Client: How does a nanobody grip a site that mixes exposed strand backbone, acidic side chains and small hydrophobic patches? My target is a putative RNase H-like HicB family nuclease from Hyphomicrobiales.

The target sequence: MRAGPFMQLAVTVHHDAASGVWYVHDSELPGLHAEAPTLDALVAIIEDVAPDLIETNLPRGADGAVPSPELRVQHVVRAKPARAA

The starting nanobody: QVQLVESGGGLVQPGGSLRLSCAASGFTDGYAMSNWVRQPPGKGLEWVSGIMSKIRRTTYADSVEGRFTIIRDNDKKMVYLQMTSLKTEDTAVYYCAREAKYSAPARTGKFEVEGQGTQVTVSS

A model of the two together, with the target as the first chain:
């Protein structure tokens, strides 16, 4: 066991223009799938469902305690390509 | 009260195909994940597949991936499970289910099962 007092799990979110929603594209918290019309709404859903997923899907600590990870919700964007001279 | 009505089960031979249907009048928030779960004889519930309502992203249990396809029709408020290459181990009562209290997928093993289910029997 080498866990510190905190662990951080990344949750990558994307916006899908075709469906008009934000959604969880990838998650280090297993089983996390969600979509919402705004990023704020998506974050609220993530906060709401994460405790059950943490309890169910993450291994317990050495003392049997349910872990307390932080969730890093991140959105990656591409910069526009530089114009050719 | 959510009403989930499953249909389309039956007796088929191994290698056969079936399409299950789920009529769900309780699809009210538009952002819920719809799921199929199954209960083989003498065993507990086993998650099979899920689909998100808007993004239409699908997920499958390893045991059915490549053979089953989940489909959502938001206009008709229907969810389907197209099953092909059926095996005897697919014999089960199949239920349409929402994950308990949340839109997160049923891989956690927590399911709300409200309907009577539909029996699928795969036997020679």
């Amino acid at each position: 066991m080498r866990a510190g007092p905190f662990m951080q799990l990344a949750v990558t979110v994307h916006h899908d223009a075709a469906s008009g929603v934000w959604y969880v594209h990838d998650s280090e918290l297993p089983g996390l799938h969600a979509e919402a019309p705004t990023l704020d709404a998506l974050v609220a859903i993530i906060e709401d469902v994460a405790p059950d997923l943490i309890e169910t899907n993450l291994p317990r600590g050495a003392d049997g305690a349910v872990p307390s990870p932080e969730l890093r919700v991140q959105h990656v964007v591409r910069a526009k390509p530089a114009r050719a001279a | 009260q959510v009403q989930l009505v499953e249909s389309g089960g039956g007796l088929v031979q191994p290698g056969g195909s079936l399409r299950l249907s789920c009529a769900a009048s309780g699809f009210t928030d538009g952002y819920a994940m719809s799921n199929w779960v199954r209960q083989p004889p003498g065993k507990g519930l086993e998650w099979v597949s899920g689909i998100m309502s808007k993004i239409r992203r699908t997920t499958y249990a390893d045991s059915v991936e490549g053979r089953f396809t989940i489909i959502r029709d938001n206009d008709k408020k229907m969810v389907y499970l197209q099953m092909t290459s059926l095996k005897t181990e697919d014999t089960a009562v199949y239920y349409c289910a929402r994950e308990a209290k949340y839109s997160a997928p049923a891989r956690t093993g927590k399911f709300e099962v409200e309907g009577q289910g539909t029996q699928v029997t795969v036997s020679s």

Consultant: It has to cover the greasy patches while replacing the hydrogen bonds that buried polar groups lose with water. The structures and binding changes here all come from computer prediction, with nothing measured at the bench. Numbering runs sequentially along each chain, without an antibody scheme.

Client: What does I55L+Y102N do to the starting binder?

Consultant: It is predicted to bind worse. Binder I55 originally rests against target D16 and Y23 and makes a backbone hydrogen bond to target E35, while binder Y102 grazes target D48 and V49. The variant has no reliable pose, and neither swap can be blamed alone.

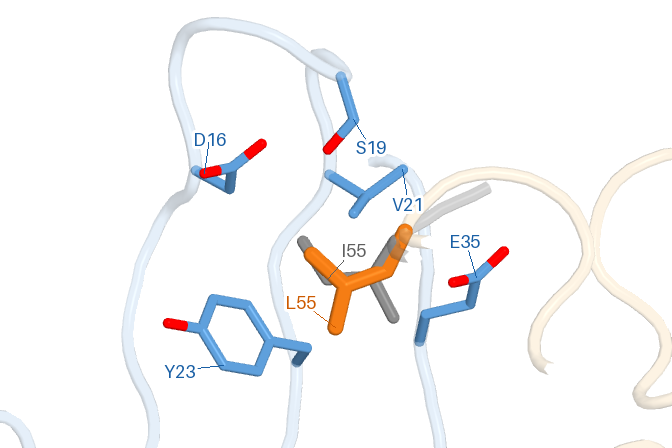
Binder swap I55L near target D16, Y23 and E35, with the old side chain gray, the new one orange and target residues blue. Throughout, dashed lines are the polar contacts of just the one model drawn; a bond that most other predictions lack is treated as absent in the text.

Client: And P105T?

Consultant: Predicted affinity is about the same. Proline sits against target G31 and H33, whereas threonine only brushes them, suggesting that this packing contributes little.

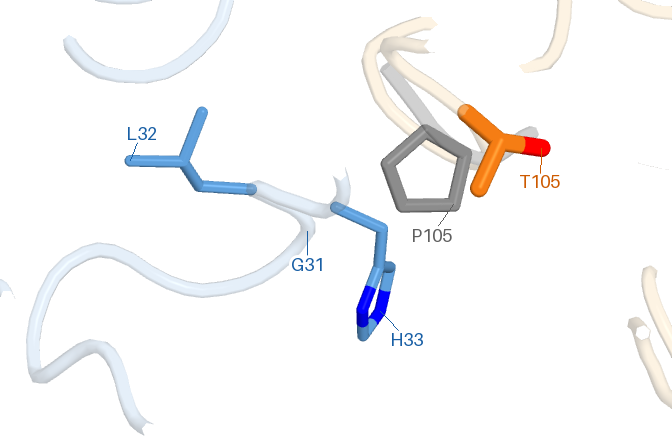
P105T beside target G31, L32 and H33.

Client: What about S53N+K54H?

Consultant: Predicted affinity decreases. In the start, binder S53 skims target E35, and binder K54 lies against target V21 and E35, with a backbone hydrogen bond to the latter. The variant cannot be placed confidently, so the cause stays open.

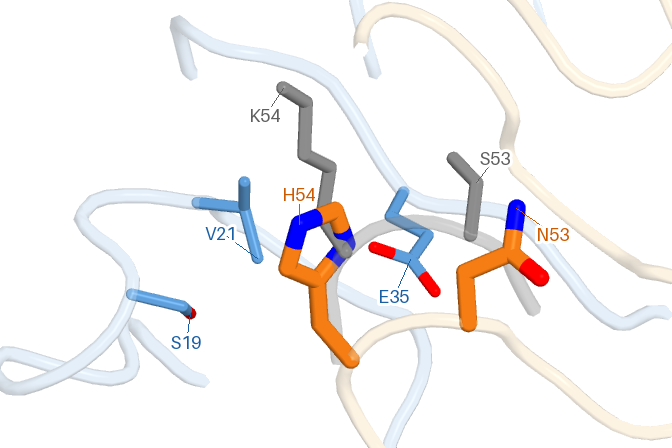
S53N+K54H near target S19, V21 and E35.

Client: How does M33N+M52N fare?

Consultant: It is predicted to bind much worse. Binder M33 hardly reaches target H33, but binder M52 covers target H33, A34 and E35. Short, polar asparagines may cover that stretch poorly, though the new pose is uncertain and the swaps come together.

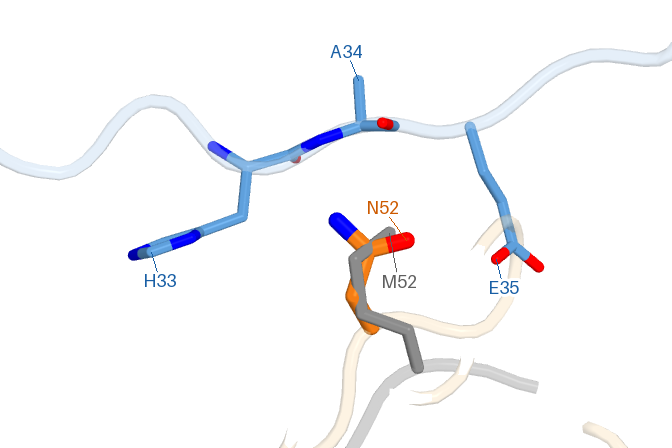
M52N by target H33, A34 and E35, with the variant overlaid on the earlier pose.

Client: What happens with P105Y?

Consultant: Predicted affinity holds roughly level. Tyrosine leaves proline's contacts with target G31 and H33 to lean on and hydrogen-bond with target D52, in the helix. One set of contacts may simply offset the other.

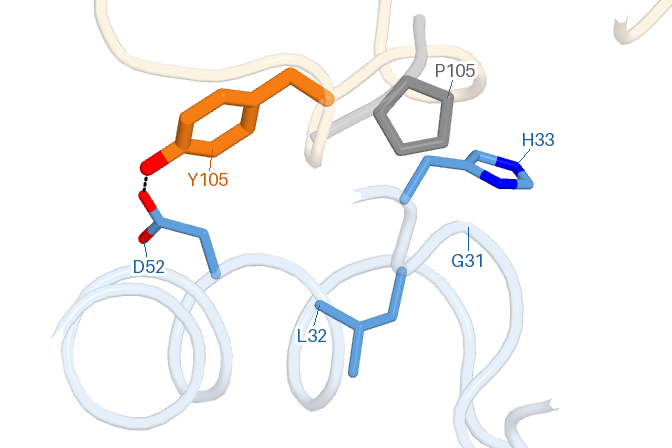
P105Y with target G31, H33 and D52.

Client: And the pair I55S+P105G?

Consultant: It is predicted to bind about as well as the start. Serine loses the packing on target D16 and Y23, but keeps the backbone hydrogen bond to target E35 and adds another bond to it. Glycine only grazes target H33, and binder R57 loses its hold on target V24 and H25. The new bond might compensate for these losses.

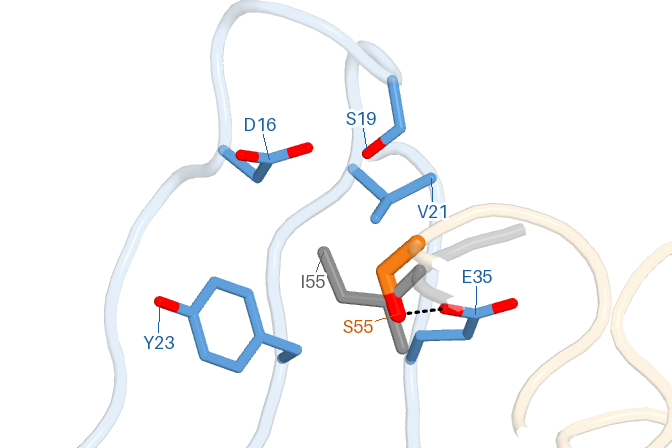
I55S among target D16, Y23 and E35.

Client: What does R107Y do?

Consultant: There is little change in predicted affinity. Arginine just reaches target N57, while tyrosine packs against target D52 and hydrogen-bonds to it. Binder K110 gains a salt bridge to that aspartate, and binder R57 loses its bond to the target V24 backbone. The start remains the running best.

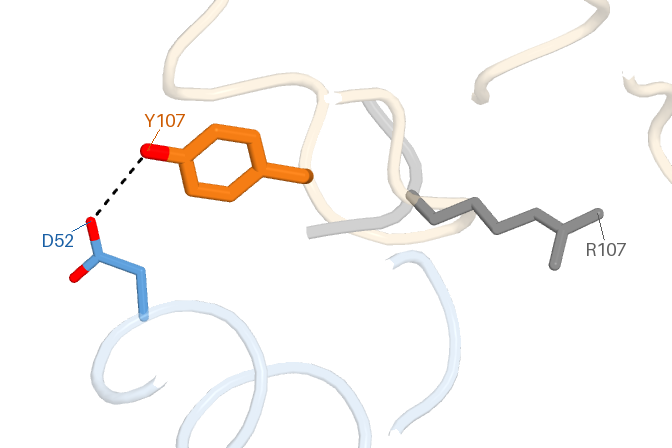
R107Y near target D52, with the old binder overlaid on the new pose.

Client: How about A32G+P105G?

Consultant: Predicted affinity increases, making this the running best. Binder A32 has no steady contact, but G32 makes a backbone hydrogen bond to target E35, as binder S53 now does too. Binder G105 touches target G31 and H33 more lightly than proline, and binder R57 loses its bond to target V24. Removing alanine's methyl may let the loop approach E35, although this step does not separate the swaps.

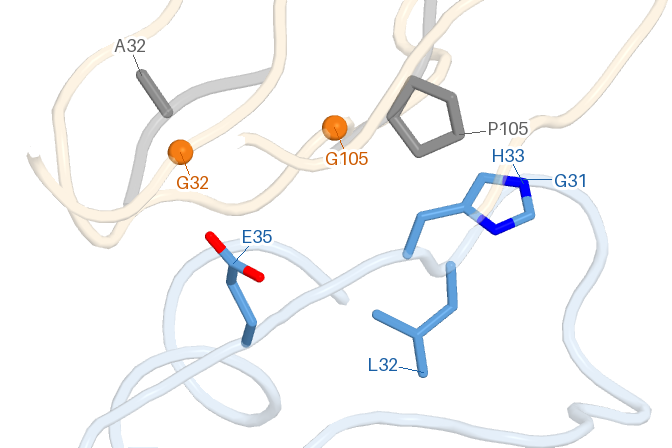
A32G+P105G with target G31, H33 and E35.

Client: On that background, what about M52E+S103Q?

Consultant: Predicted affinity is far lower. The swaps replace the methionine covering target H33 through E35 and a serine grazing target V49. A carboxylate beside E35 could be repelled, but with paired swaps and no dependable pose, that is only an inference.

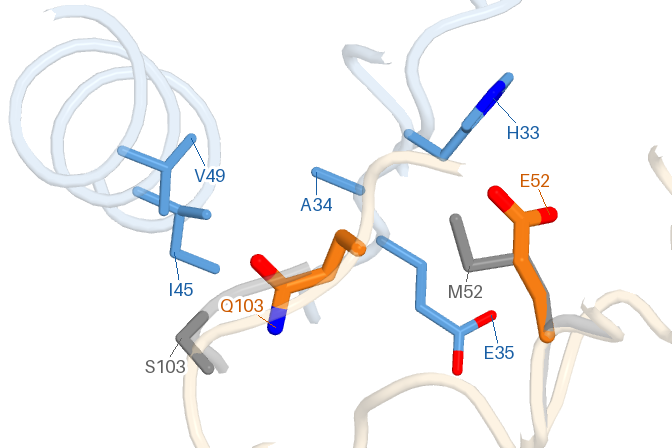
M52E+S103Q near target H33, E35 and V49, with the variant overlaid on the earlier pose.

Client: And S53N alone?

Consultant: It is predicted to bind better and joins the running best. Asparagine keeps serine's backbone hydrogen bond to target E35, so the contacts do not explain the gain. This casts suspicion on K54H in the earlier pair, though the background differs.

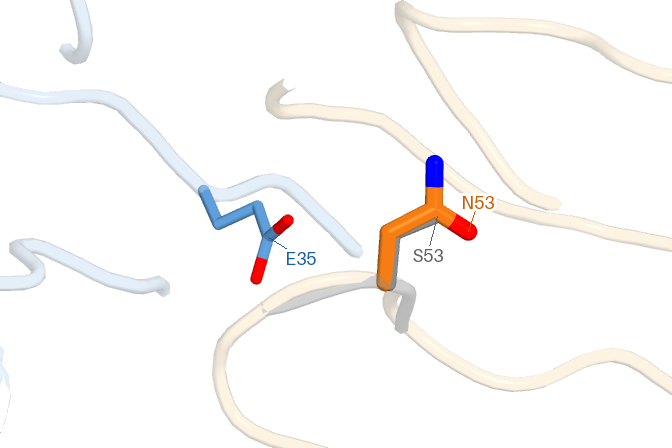
S53N beside target E35.

Client: What does K110R change?

Consultant: Predicted affinity stays about level, so lysine remains. It lies against target D52 and forms a salt bridge there, while arginine bridges to both target D48 and D52. Extra ion pairing may bring little because it displaces water from the charges.

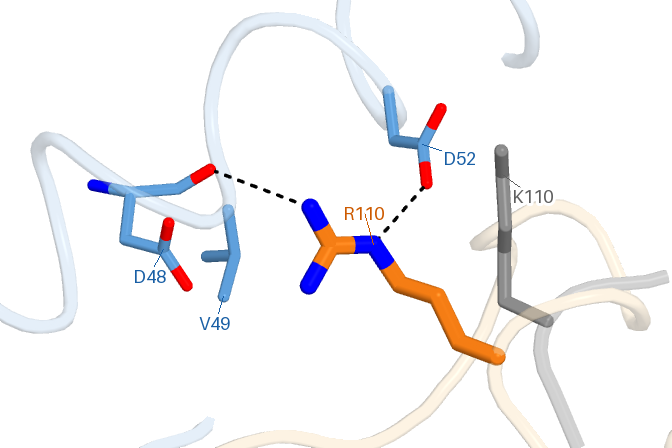
K110R with target D48, V49 and D52.

Client: And K101H?

Consultant: The variant is predicted to bind about equally well and is not kept. Lysine contacts target D48 and V49, with a salt bridge to D48, whereas histidine settles against target I45. That bridge appears replaceable.

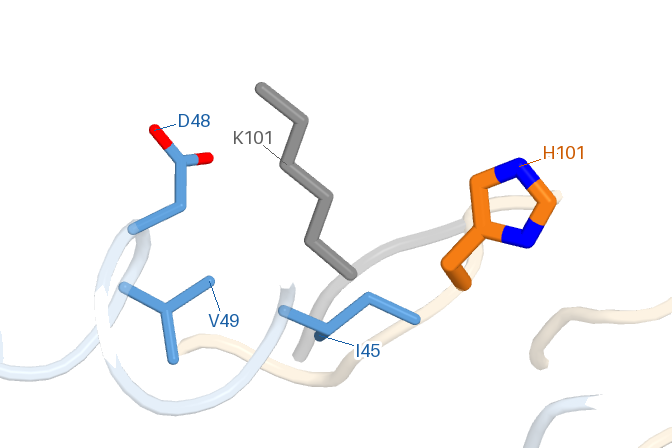
K101H near target I45, D48 and V49.

Client: How does M52H compare?

Consultant: Predicted affinity decreases sharply. Histidine retains methionine's packing on target H33 and A34 but loses E35, and binder R57 stops packing against target H25. A rigid, polar ring probably fits this spot less well than a flexible hydrophobic chain.

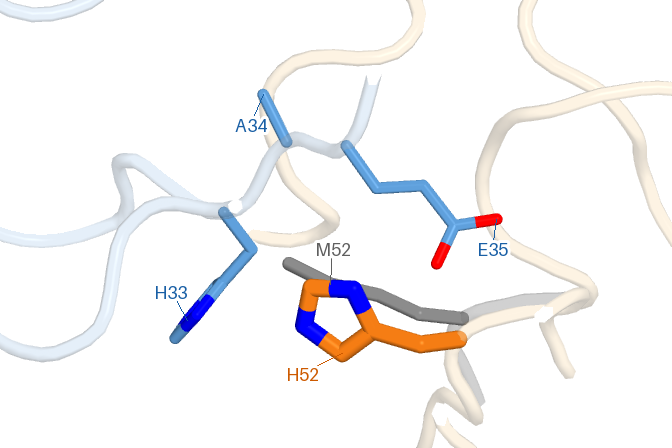
M52H beside target H33, A34 and E35.

Client: And M52L?

Consultant: Predicted affinity is higher, and leucine enters the running best. It gives up target H33 but stays against A34 and E35. Together with the histidine result, this suggests that aliphatic cover over those residues matters more than reaching H33.

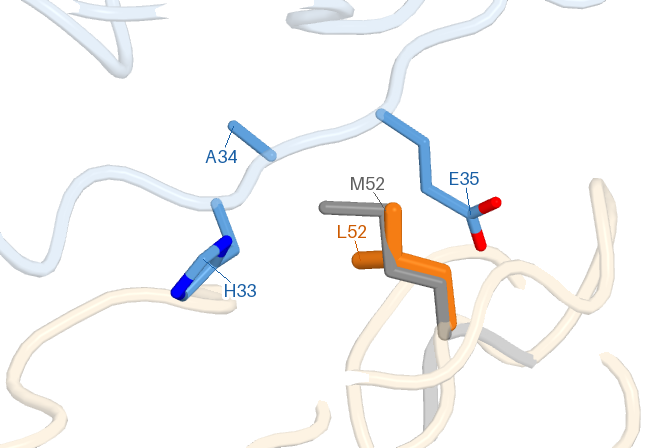
M52L beside target H33, A34 and E35.

Client: What comes of I55L+G105A?

Consultant: The pair is predicted to bind worse. Leucine keeps isoleucine's contacts with target D16, V21, Y23 and E35. Alanine, like glycine, brushes target G31 and L53, and also skims H33. Binder R57 regains its bond to the target V24 backbone but leaves target Y23. These small shifts do not clearly explain the loss or single out either swap.

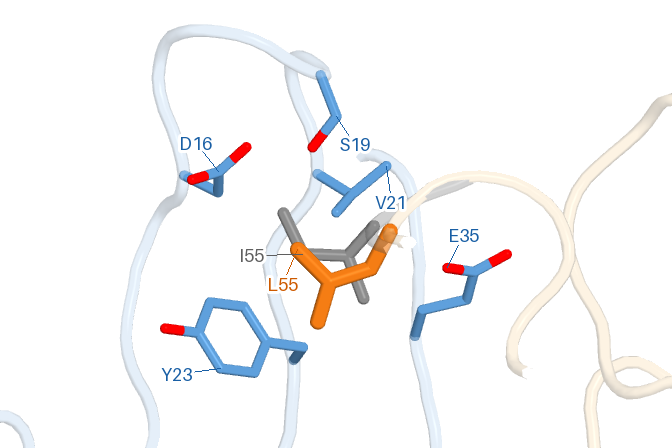
I55L among target D16, V21, Y23 and E35.

Client: What about G32K?

Consultant: Predicted affinity is lower. Glycine's backbone hydrogen bond to target E35 gives way to a glancing contact, and binder I55 loses target V21. Since alanine also lacks that bond, a side chain here may obstruct the backbone's approach.

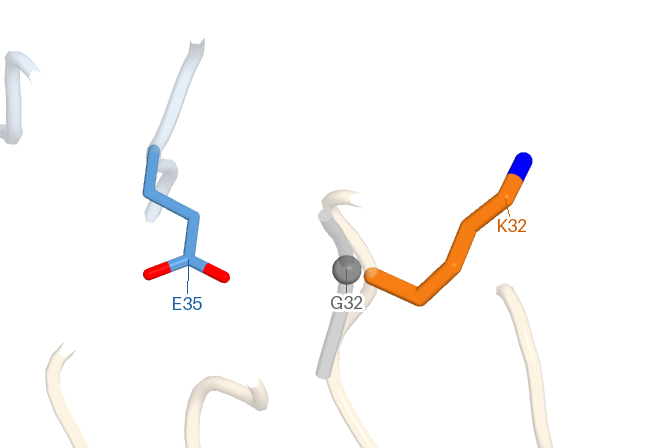
G32K next to target E35.

Client: How does I55T fare?

Consultant: It is predicted to bind far worse. Threonine preserves the packing on target D16, V21 and Y23 and the backbone bond to E35, even adding a hydrogen bond there, while binder K110 loses its packing on target D52. The contacts do not explain so large a drop. Nor does polarity alone, since serine is tolerated in the earlier pair with P105G.

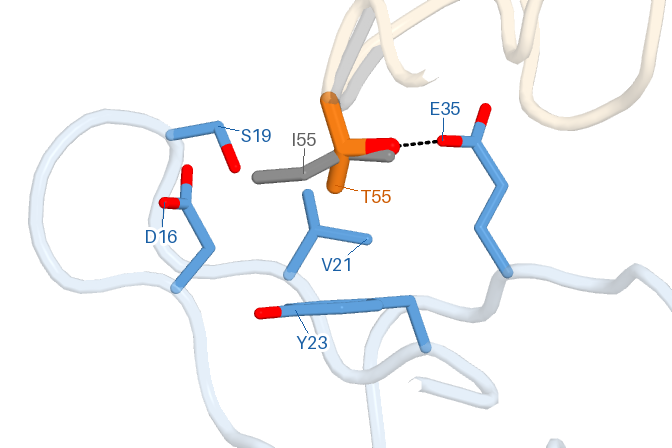
I55T among target D16, V21, Y23 and E35.

Client: And R57E?

Consultant: Predicted affinity decreases. Arginine lies along target Y23 and H25 and hydrogen-bonds to the H25 backbone, while glutamate keeps only Y23. Its carboxylate cannot donate that bond, and negative charge may be unwelcome on this acidic surface.

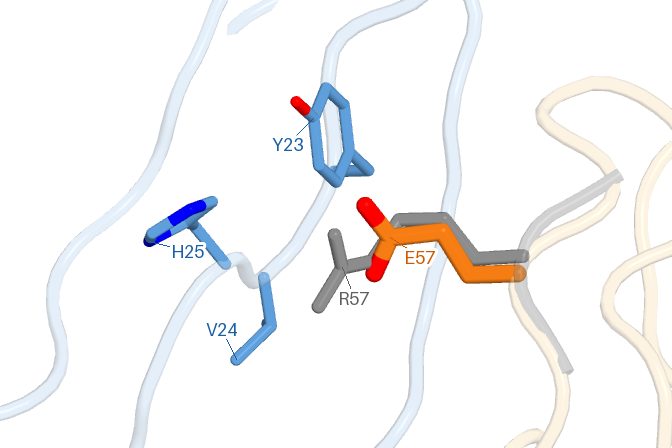
R57E near target Y23, V24 and H25.

Client: Which design ranks highest overall?

Consultant: The one carrying A32G+M52L+S53N+P105G. It is predicted to bind far better than the start, with moderate confidence in the modelled interface.

Its sequence: QVQLVESGGGLVQPGGSLRLSCAASGFTDGYGMSNWVRQPPGKGLEWVSGILNKIRRTTYADSVEGRFTIIRDNDKKMVYLQMTSLKTEDTAVYYCAREAKYSAGARTGKFEVEGQGTQVTVSS

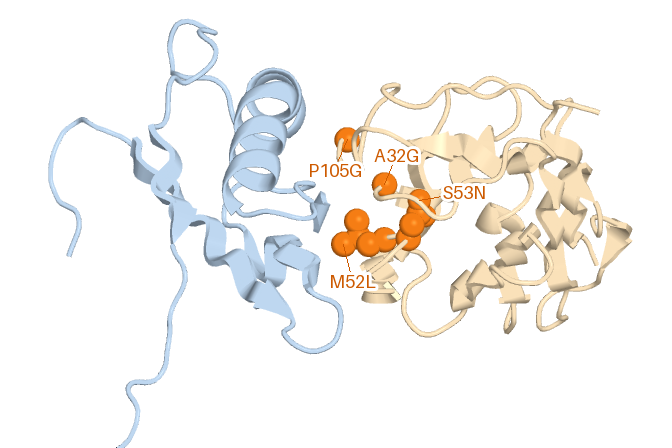
The whole final complex, with the target pale blue, the binder pale orange and side chains that differ from the start as orange spheres.

Client: So what does this target want from a binder?

Consultant: The predictions favor a close fit around target E35, with backbone hydrogen bonds from binder G32, N53, K54 and I55. They prefer glycine at binder position 32, an aliphatic leucine at 52, asparagine at 53, isoleucine at 55 over target V21 and Y23, and arginine at 57 reaching the target H25 backbone. Binder Y31 adds packing around target E35, and binder S103 and A104 bond to the target H33 backbone.

Binder positions 101, 105, 107 and 110 look more tolerant, and new polar contacts there bring no predicted gain. The swaps to avoid are polar or charged residues at binder 52, bulk at 32, threonine at 55 and an acid at 57. Leucine at 55 and histidine at 54 deserve caution, though both appear only in paired swaps.